# Designing a minibinder against a LacI family regulator

The binder covers an exposed β-strand and the neighboring helices of a LacI family DNA-binding transcriptional regulator from Eubacteriales. This surface offers backbone hydrogen bonds, nonpolar patches and a charged rim.

Target sequence: MAIKAKELAKKIGVSEATLSLVLNHKEGISQKTREKVTEQIMRMGYGYMFKNAAKMQGKSDKNILEAGTASAIEEKGYIGFVIYTDTGLFMENTPFFPLIIDGMDAMARNYSYRLLVINIKREMELQTKLGYIRESGCSGYIIYAPELPEDEVDALLGMPIPFVLLDKYFPGKNIDAVTLNNEQGIYIILQMLVGLGHKRIGYLGSGVDLQSFAERKDSYQRIMNRLGLPVEKEFFVDVGYPEPEAVNGVEALLRKHENLPTAFVTDNDCVAYGAIKALMNEGYSVPGDVSVVGFSDRPVCMYVVPNITTVRIPRARFGGEAVDLLIRKLLKNPYNDECNIKTEVSFELVMRDSAGPVSR

Starting 80-residue binder: MNKFEPIEKIVEYNGHRYRVKVTGMSYPGKNRVVFPVEITDLDSEEASKYPLPVQLWYLVDEEVDSEDVLEEIVRLLFGR

Co-folded model of the target and the binder:
Amino acid sequence: MAIKAKELAKKIGVSEATLSLVLNHKEGISQKTREKVTEQIMRMGYGYMFKNAAKMQGKSDKNILEAGTASAIEEKGYIGFVIYTDTGLFMENTPFFPLIIDGMDAMARNYSYRLLVINIKREMELQTKLGYIRESGCSGYIIYAPELPEDEVDALLGMPIPFVLLDKYFPGKNIDAVTLNNEQGIYIILQMLVGLGHKRIGYLGSGVDLQSFAERKDSYQRIMNRLGLPVEKEFFVDVGYPEPEAVNGVEALLRKHENLPTAFVTDNDCVAYGAIKALMNEGYSVPGDVSVVGFSDRPVCMYVVPNITTVRIPRARFGGEAVDLLIRKLLKNPYNDECNIKTEVSFELVMRDSAGPVSR
Amino acid sequence: MNKFEPIEKIVEYNGHRYRVKVTGMSYPGKNRVVFPVEITDLDSEEASKYPLPVQLWYLVDEEVDSEDVLEEIVRLLFGR
């Protein structure tokens, strides 16, 4: 996806002349300006627009390579993305990872790194897992962490290789992480529902023990309290997972109670779909009688009727931020050894058909 | 429809034999091509039970084939 230099200059807020001087390694601006503009280009994912010394003078001109950035022409190494799976081709079984990996690869290439995806079976002995990571030849790792055992995290901390966790963090450990801003996601859902007139809003959980789901539940409670809206215990419940179990759990809930909230927030889109089916089976219209809001923007949101209103995970950005954080740890800078960083990536609201104005 | 023809190489490293096998090729997006690779330590009792799947992602414009991928993985892991 190519951007024109004029468009990039506008996005950064500099003249085309300034951008040209930066991209072509020419004199005419201060070093401070060059560094600032270069950082912006790299953060935005447009590092491919830099002229390489090799393209201008040939790849064998070592003096130009040494005068440029350390990574401007030469491949600097590999970043490993470690996934614990039971199967070989995770992309065929989960659409979540391909977009994440695409974002990781794009960001790695901006820094002249390559991405190596490493699939490790969960049941391997720990020393075998550590051996594969240690011997992969990567400069650092991103570890997909939602189901990673805590004792295996401790073992990774014992290795002299930098890493970043993806999609989970451990507040009691000295680890960098990139996660999703679940509080912000719940906030924009609740703000939208309040803006549609809803005052009684329930929460339907999956019952699955994940850090992200716990954060969503906690956020729902805090934000409802800040809005001055009641958290009704009978409508802040786990209903089951996967979708067939959620249908059963919501149907049971609906048969116990006649005075329902006008909207439900859910752990994710699968629970939302189960809730919609259960509501419709029991004679309610969605969104006419009850609004239902998902979370994640999984494909099911567009394959069912009503299409599911949800919040979208910015998957490529999520992956890219993990790589960016890791590479900044690998590069010497003034702050490398001061603290660990947790980066949170925000959600985007996606309005579809399962939520609408309050009717009661 | 052309079947993907797997290719492999046996590499000696630190006294062990490793099988490096490129097992497939796919297009997970409009400008990416991916080659799954399996790495087996043939001389480790425990590790030989668990071939290690890895993948390298390429841009379509890079025009790599399975032999290029095999060479890159061997170079990365074994310094060859």

All structures and binding effects described here are computed, and none is measured.

Initially, the binder's fifth strand pairs with the backbone of target V117 and N119. Its first helix lies near target E125 and Y132, and its second covers target Y78, L116 and S136. Each mutant is made from, and compared with, the best design so far.

## The charged rim

Q: What follows from Y to F at position 13, in the first strand, with E to D at loop position 62?

A: The pair is expected to hurt and is dropped. Position 13 has no lasting target contact either way. Binder D62 keeps the salt bridge to target R109 despite its shorter reach, so the contacts offer no clear explanation.

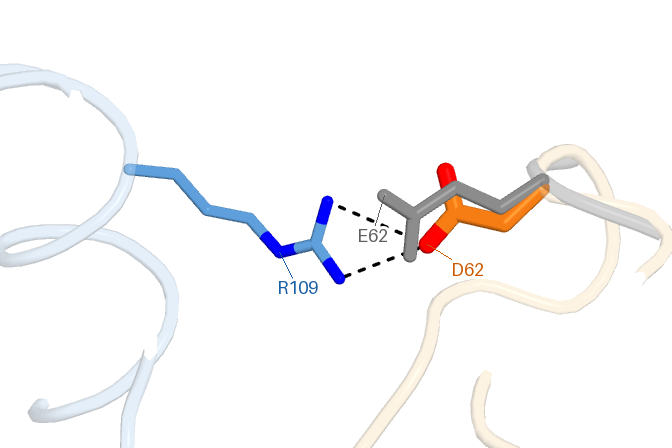
E to D at position 62 beside target R109, with the old side chain gray, the new one orange and target residues blue. These views use one predicted model apiece and draw its polar contacts as dashes; a bond that most other predictions lack is treated as absent in the text.

Q: How does E to D at position 46, in the first helix, fare with L to K at position 59, in the fifth strand?

A: This mutant is a far poorer predicted binder and cannot be placed reliably on the target. Binder E46 previously lay against target E125, and binder L59 against target R109. Lysine might repel that arginine, but neither replacement is tested alone.

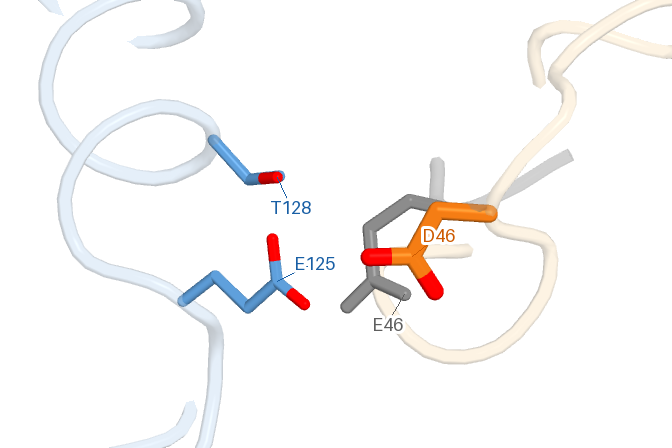
E to D at position 46, overlaid on the earlier pose near target E125 and T128.

## The paired strand and flanking helices

Q: What about Q to E at position 55, in the fifth strand, with L to I at position 76, in the second helix?

A: Together they are predicted to destabilize the complex greatly. The binder sits differently, with its E55 backbone bonding to target N119 as well as V117. Position 76 leaves target Y78, L116 and G137 for N119. Either the added charge or the altered branching could be responsible.

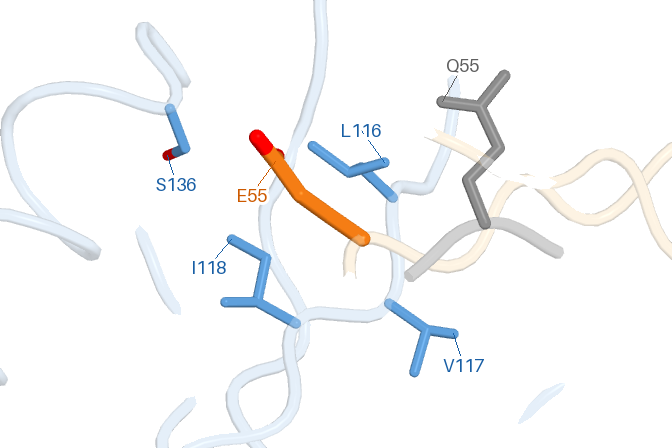
Q to E at position 55 near target L116, V117, I118 and S136, with the old binder overlaid on the new pose.

Q: What does L to F at position 77, in the second helix, do?

A: It is expected to enhance affinity and is carried forward. Leucine touched target S136, whereas phenylalanine also reaches target L116 and E135. The binder shifts, bringing its L76 against target S136 too. The larger ring probably covers this patch more fully.

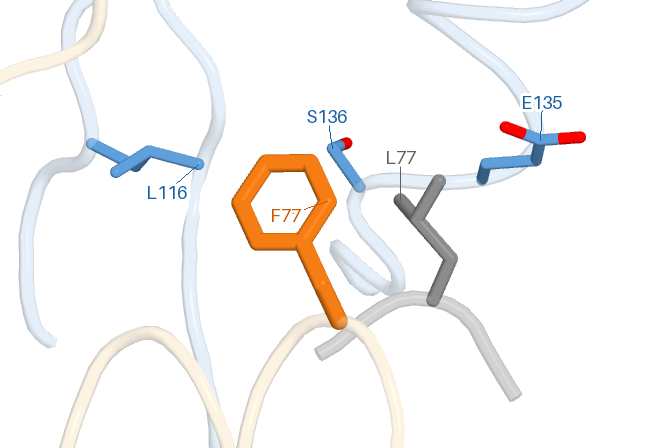
L to F at position 77 beside target L116, E135 and S136.

Q: How does E to D at position 46 combine with P to I at position 53, in the fifth strand?

A: The combination is far inferior by the score, and no dependable pose emerges. Binder P53 had rested against target N119 and bonded to its backbone. Proline's rigidity may shape this stretch, but both mutants containing D46 lack a reliable pose, so shortening the side chain beside target E125 may matter instead.

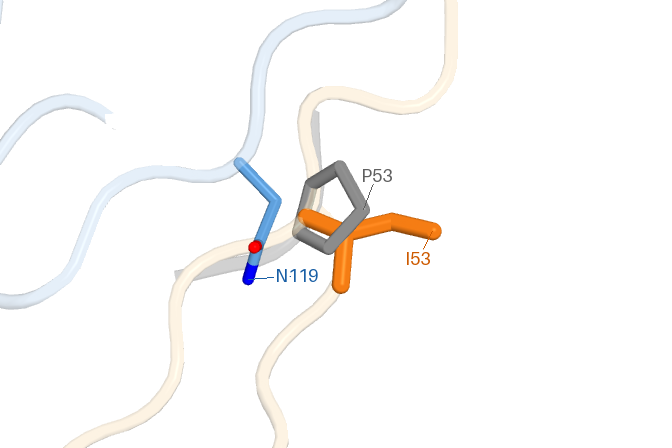
P to I at position 53, overlaid on the earlier pose beside target N119.

Q: What comes of Y to L at position 58, in the fifth strand, with E to D at loop position 63?

A: They are expected to reduce affinity. Binder L58 still touches target R114, but D63 loses glutamate's contacts with target H25 and the A54 backbone. Binder W57 gives up target P98, D102 and its bond to R114. New links from W57 to target L115 and from binder E62 to target R114 apparently do not compensate.

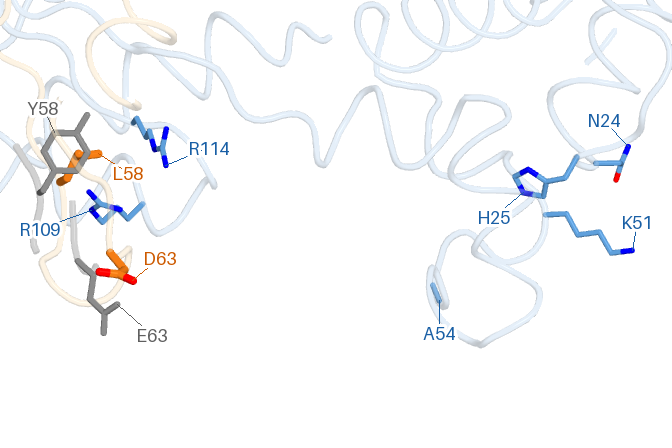
E to D at position 63 and Y to L at position 58, near target H25, A54, R109 and R114.

Q: What is the effect of L to F at position 76, in the second helix?

A: It is expected to hurt considerably. The ring keeps leucine's contacts with target Y78, L116, S136 and G137 and adds C138 as the binder shifts. Contacts alone do not explain this. Leucine's particular shape may fit best, which would also agree with the earlier isoleucine mutant.

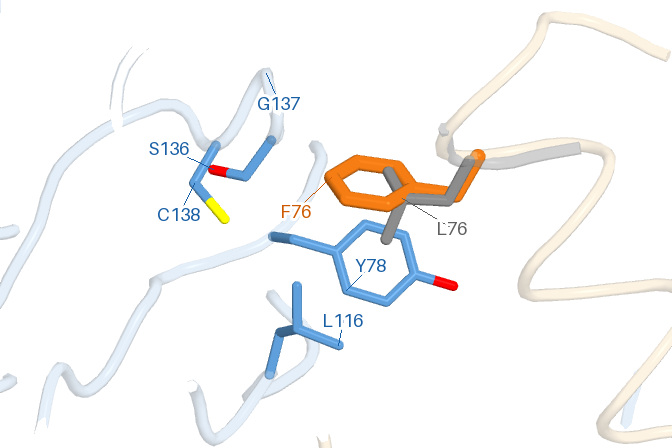
L to F at position 76 among target Y78, L116, S136, G137 and C138, with the old binder overlaid on the new pose.

## The periphery and the strand it surrounds

Q: What happens with E to Y at position 46, in the first helix, and V to N at loop position 60?

A: The result is a poorer predicted binder. Tyrosine stays against target E125 and removes a pairing of like charges, but the binder moves and its N60 loses valine's contact with target M42. That lost nonpolar packing may outweigh any electrostatic relief.

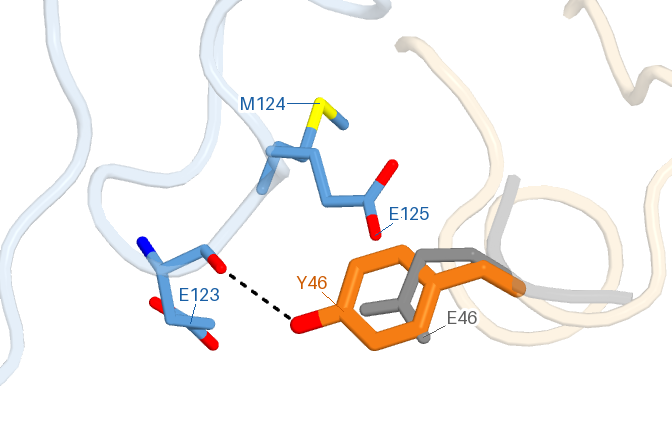
E to Y at position 46 near target E123, M124 and E125, with the old binder overlaid on the new pose.

Q: How about Y to L at position 18, in the second strand, with L to F at position 56, in the fifth?

A: These are predicted to destabilize the complex severely, leaving its arrangement uncertain. Binder Y18 only grazed target E135, while binder L56 nestled against target Y78 and L116. Crowding at position 56 is plausible, although position 18 could affect the binder's own fold.

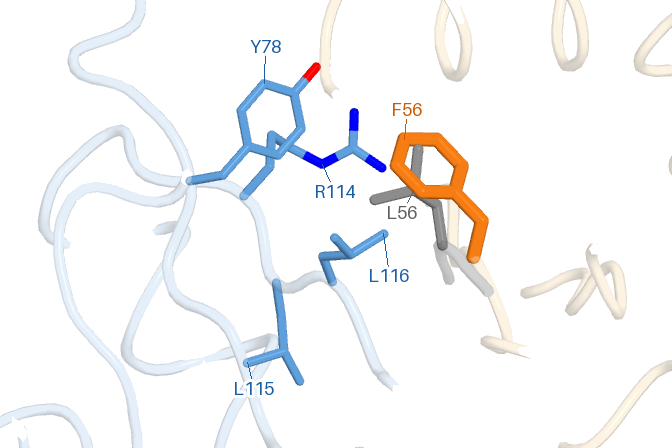
L to F at position 56, overlaid on the earlier pose near target Y78, R114, L115 and L116.

Q: What does D to S at loop position 61 do?

A: Predicted binding is about unchanged, and aspartate stays. It has no persistent target contact at this stage, and serine merely brushes target I29, S30 and Q31 in a shifted pose.

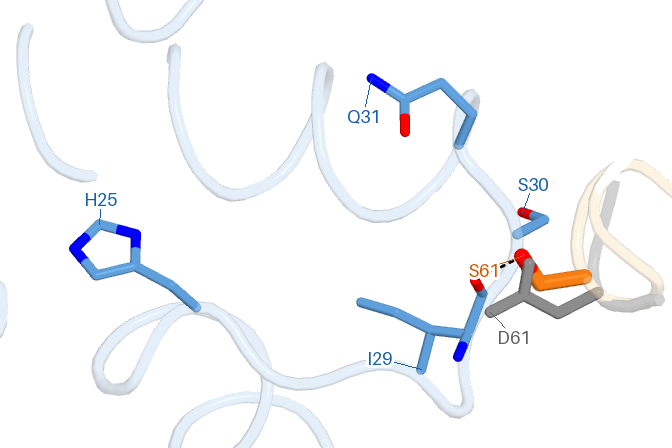
D to S at position 61 near target H25, I29, S30 and Q31.

Q: What follows from A to G at position 47 and R to N at position 75, one in each helix?

A: The pair is expected to help, and both replacements join F77. Alanine skimmed target T128 and Y132, glycine skims only Y132, and position 75 makes no lasting contact either way. The binder shifts so that its E46, L59 and D61 meet target T128, Y46 and I3, respectively, while its R32 moves away from the like charge of target R109. The benefit seems indirect and cannot be assigned to either replacement.

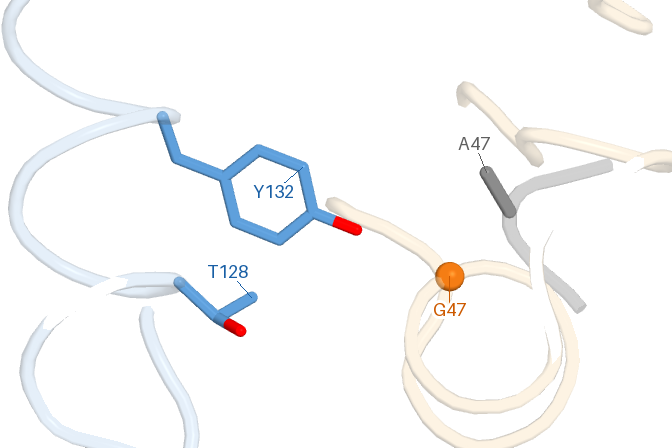
A to G at position 47 beside target T128 and Y132.

## The center of the paired strand

Q: How does L to K at position 56 fare?

A: It is expected to reduce affinity sharply. Lysine keeps contact with target L116 and bonds to the target L115 backbone, but loses target Y78. Binder W57 loses its bond to target R114, and binder L59 and D61 lose their new packing. Placing a charge in this largely nonpolar site probably costs more than the hydrogen bond returns.

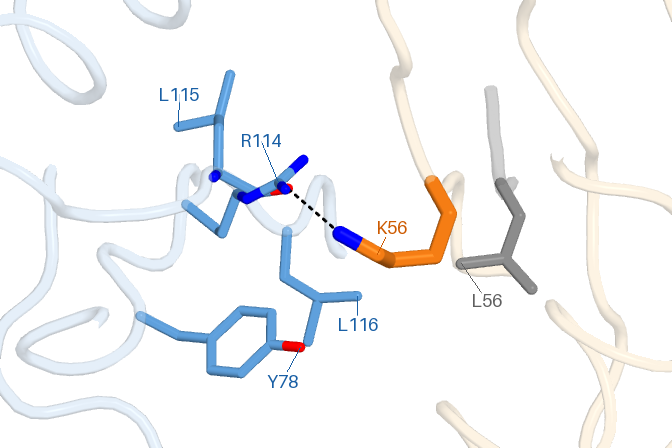
L to K at position 56 among target Y78, R114, L115 and L116.

Q: What about Q to Y at position 55?

A: This mutant is much inferior by the score. Tyrosine preserves both the backbone bond and the packing with target V117. Binder R80 gains a salt bridge to target E135, but binder W57 loses target P98 and D102, and binder L59 loses target Y46. The bulky ring may disturb how the rest of the strand settles.

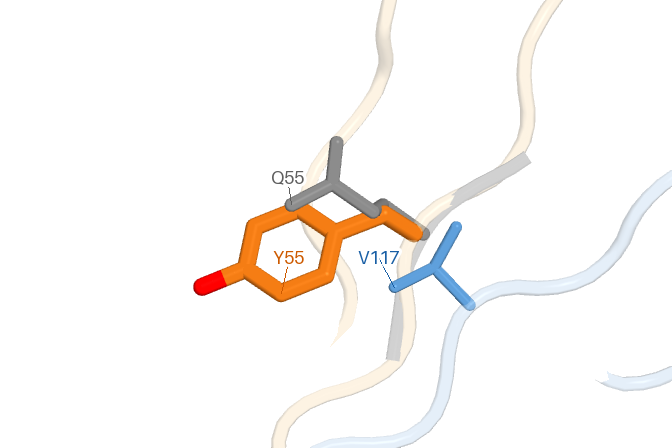
Q to Y at position 55 beside target V117, with the old binder overlaid on the new pose.

Q: What results from Q to N at position 55 with E to N at loop position 62?

A: They are expected to hurt greatly. The binder adopts another pose, with its N55 backbone pairing with target N119 instead of V117. Neutral binder N62 loses the salt bridge to target R109 and the contact with target M1. Altered pairing and lost charge could both contribute.

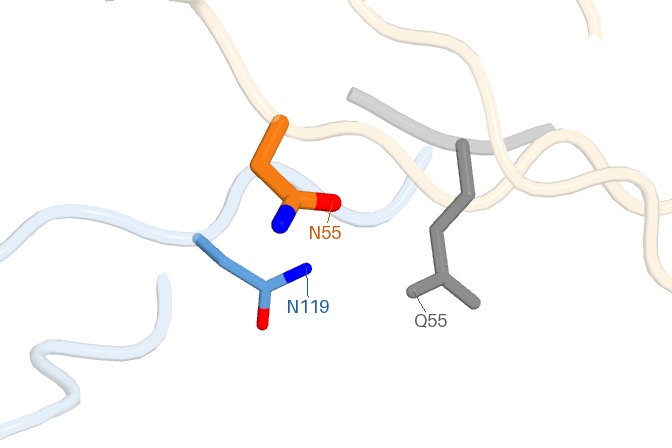
Q to N at position 55 beside target N119, with the old binder overlaid on the new pose.

## The whole interface

The best design overall carries A to G at position 47, R to N at position 75 and L to F at position 77. It is a far better predicted binder than the start, with a confidently modelled interface.

Final sequence: MNKFEPIEKIVEYNGHRYRVKVTGMSYPGKNRVVFPVEITDLDSEEGSKYPLPVQLWYLVDEEVDSEDVLEEIVNLFFGR

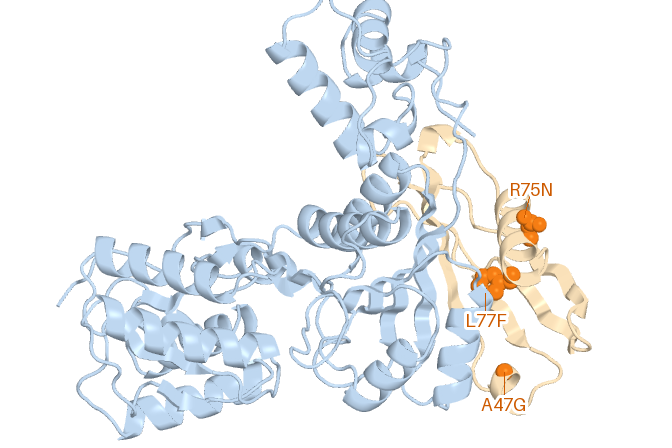
The final complex, with the target pale blue, the binder pale orange and side chains that differ from the start as orange spheres.

The predictions favor a binder strand paired with target N119 and V117 through P53 and Q55. Around it, nonpolar binder L52, V54 and L56 cover target I118, L116 and Y78, while binder W57 lies against target P98, I101 and D102. The second helix does best with leucine at 76 and an aromatic ring at 77, and G47 and N75 are favored as a pair.

Complementary charges line the modelled rim: binder R32 meets target D102 and D105, and binder D61, E62 and E72 meet target K11, R109 and R114, respectively. The predictions argue against lysine at 56, bulky rings at 55 or 76, and combinations that rearrange the strand pairing, even when they add contacts.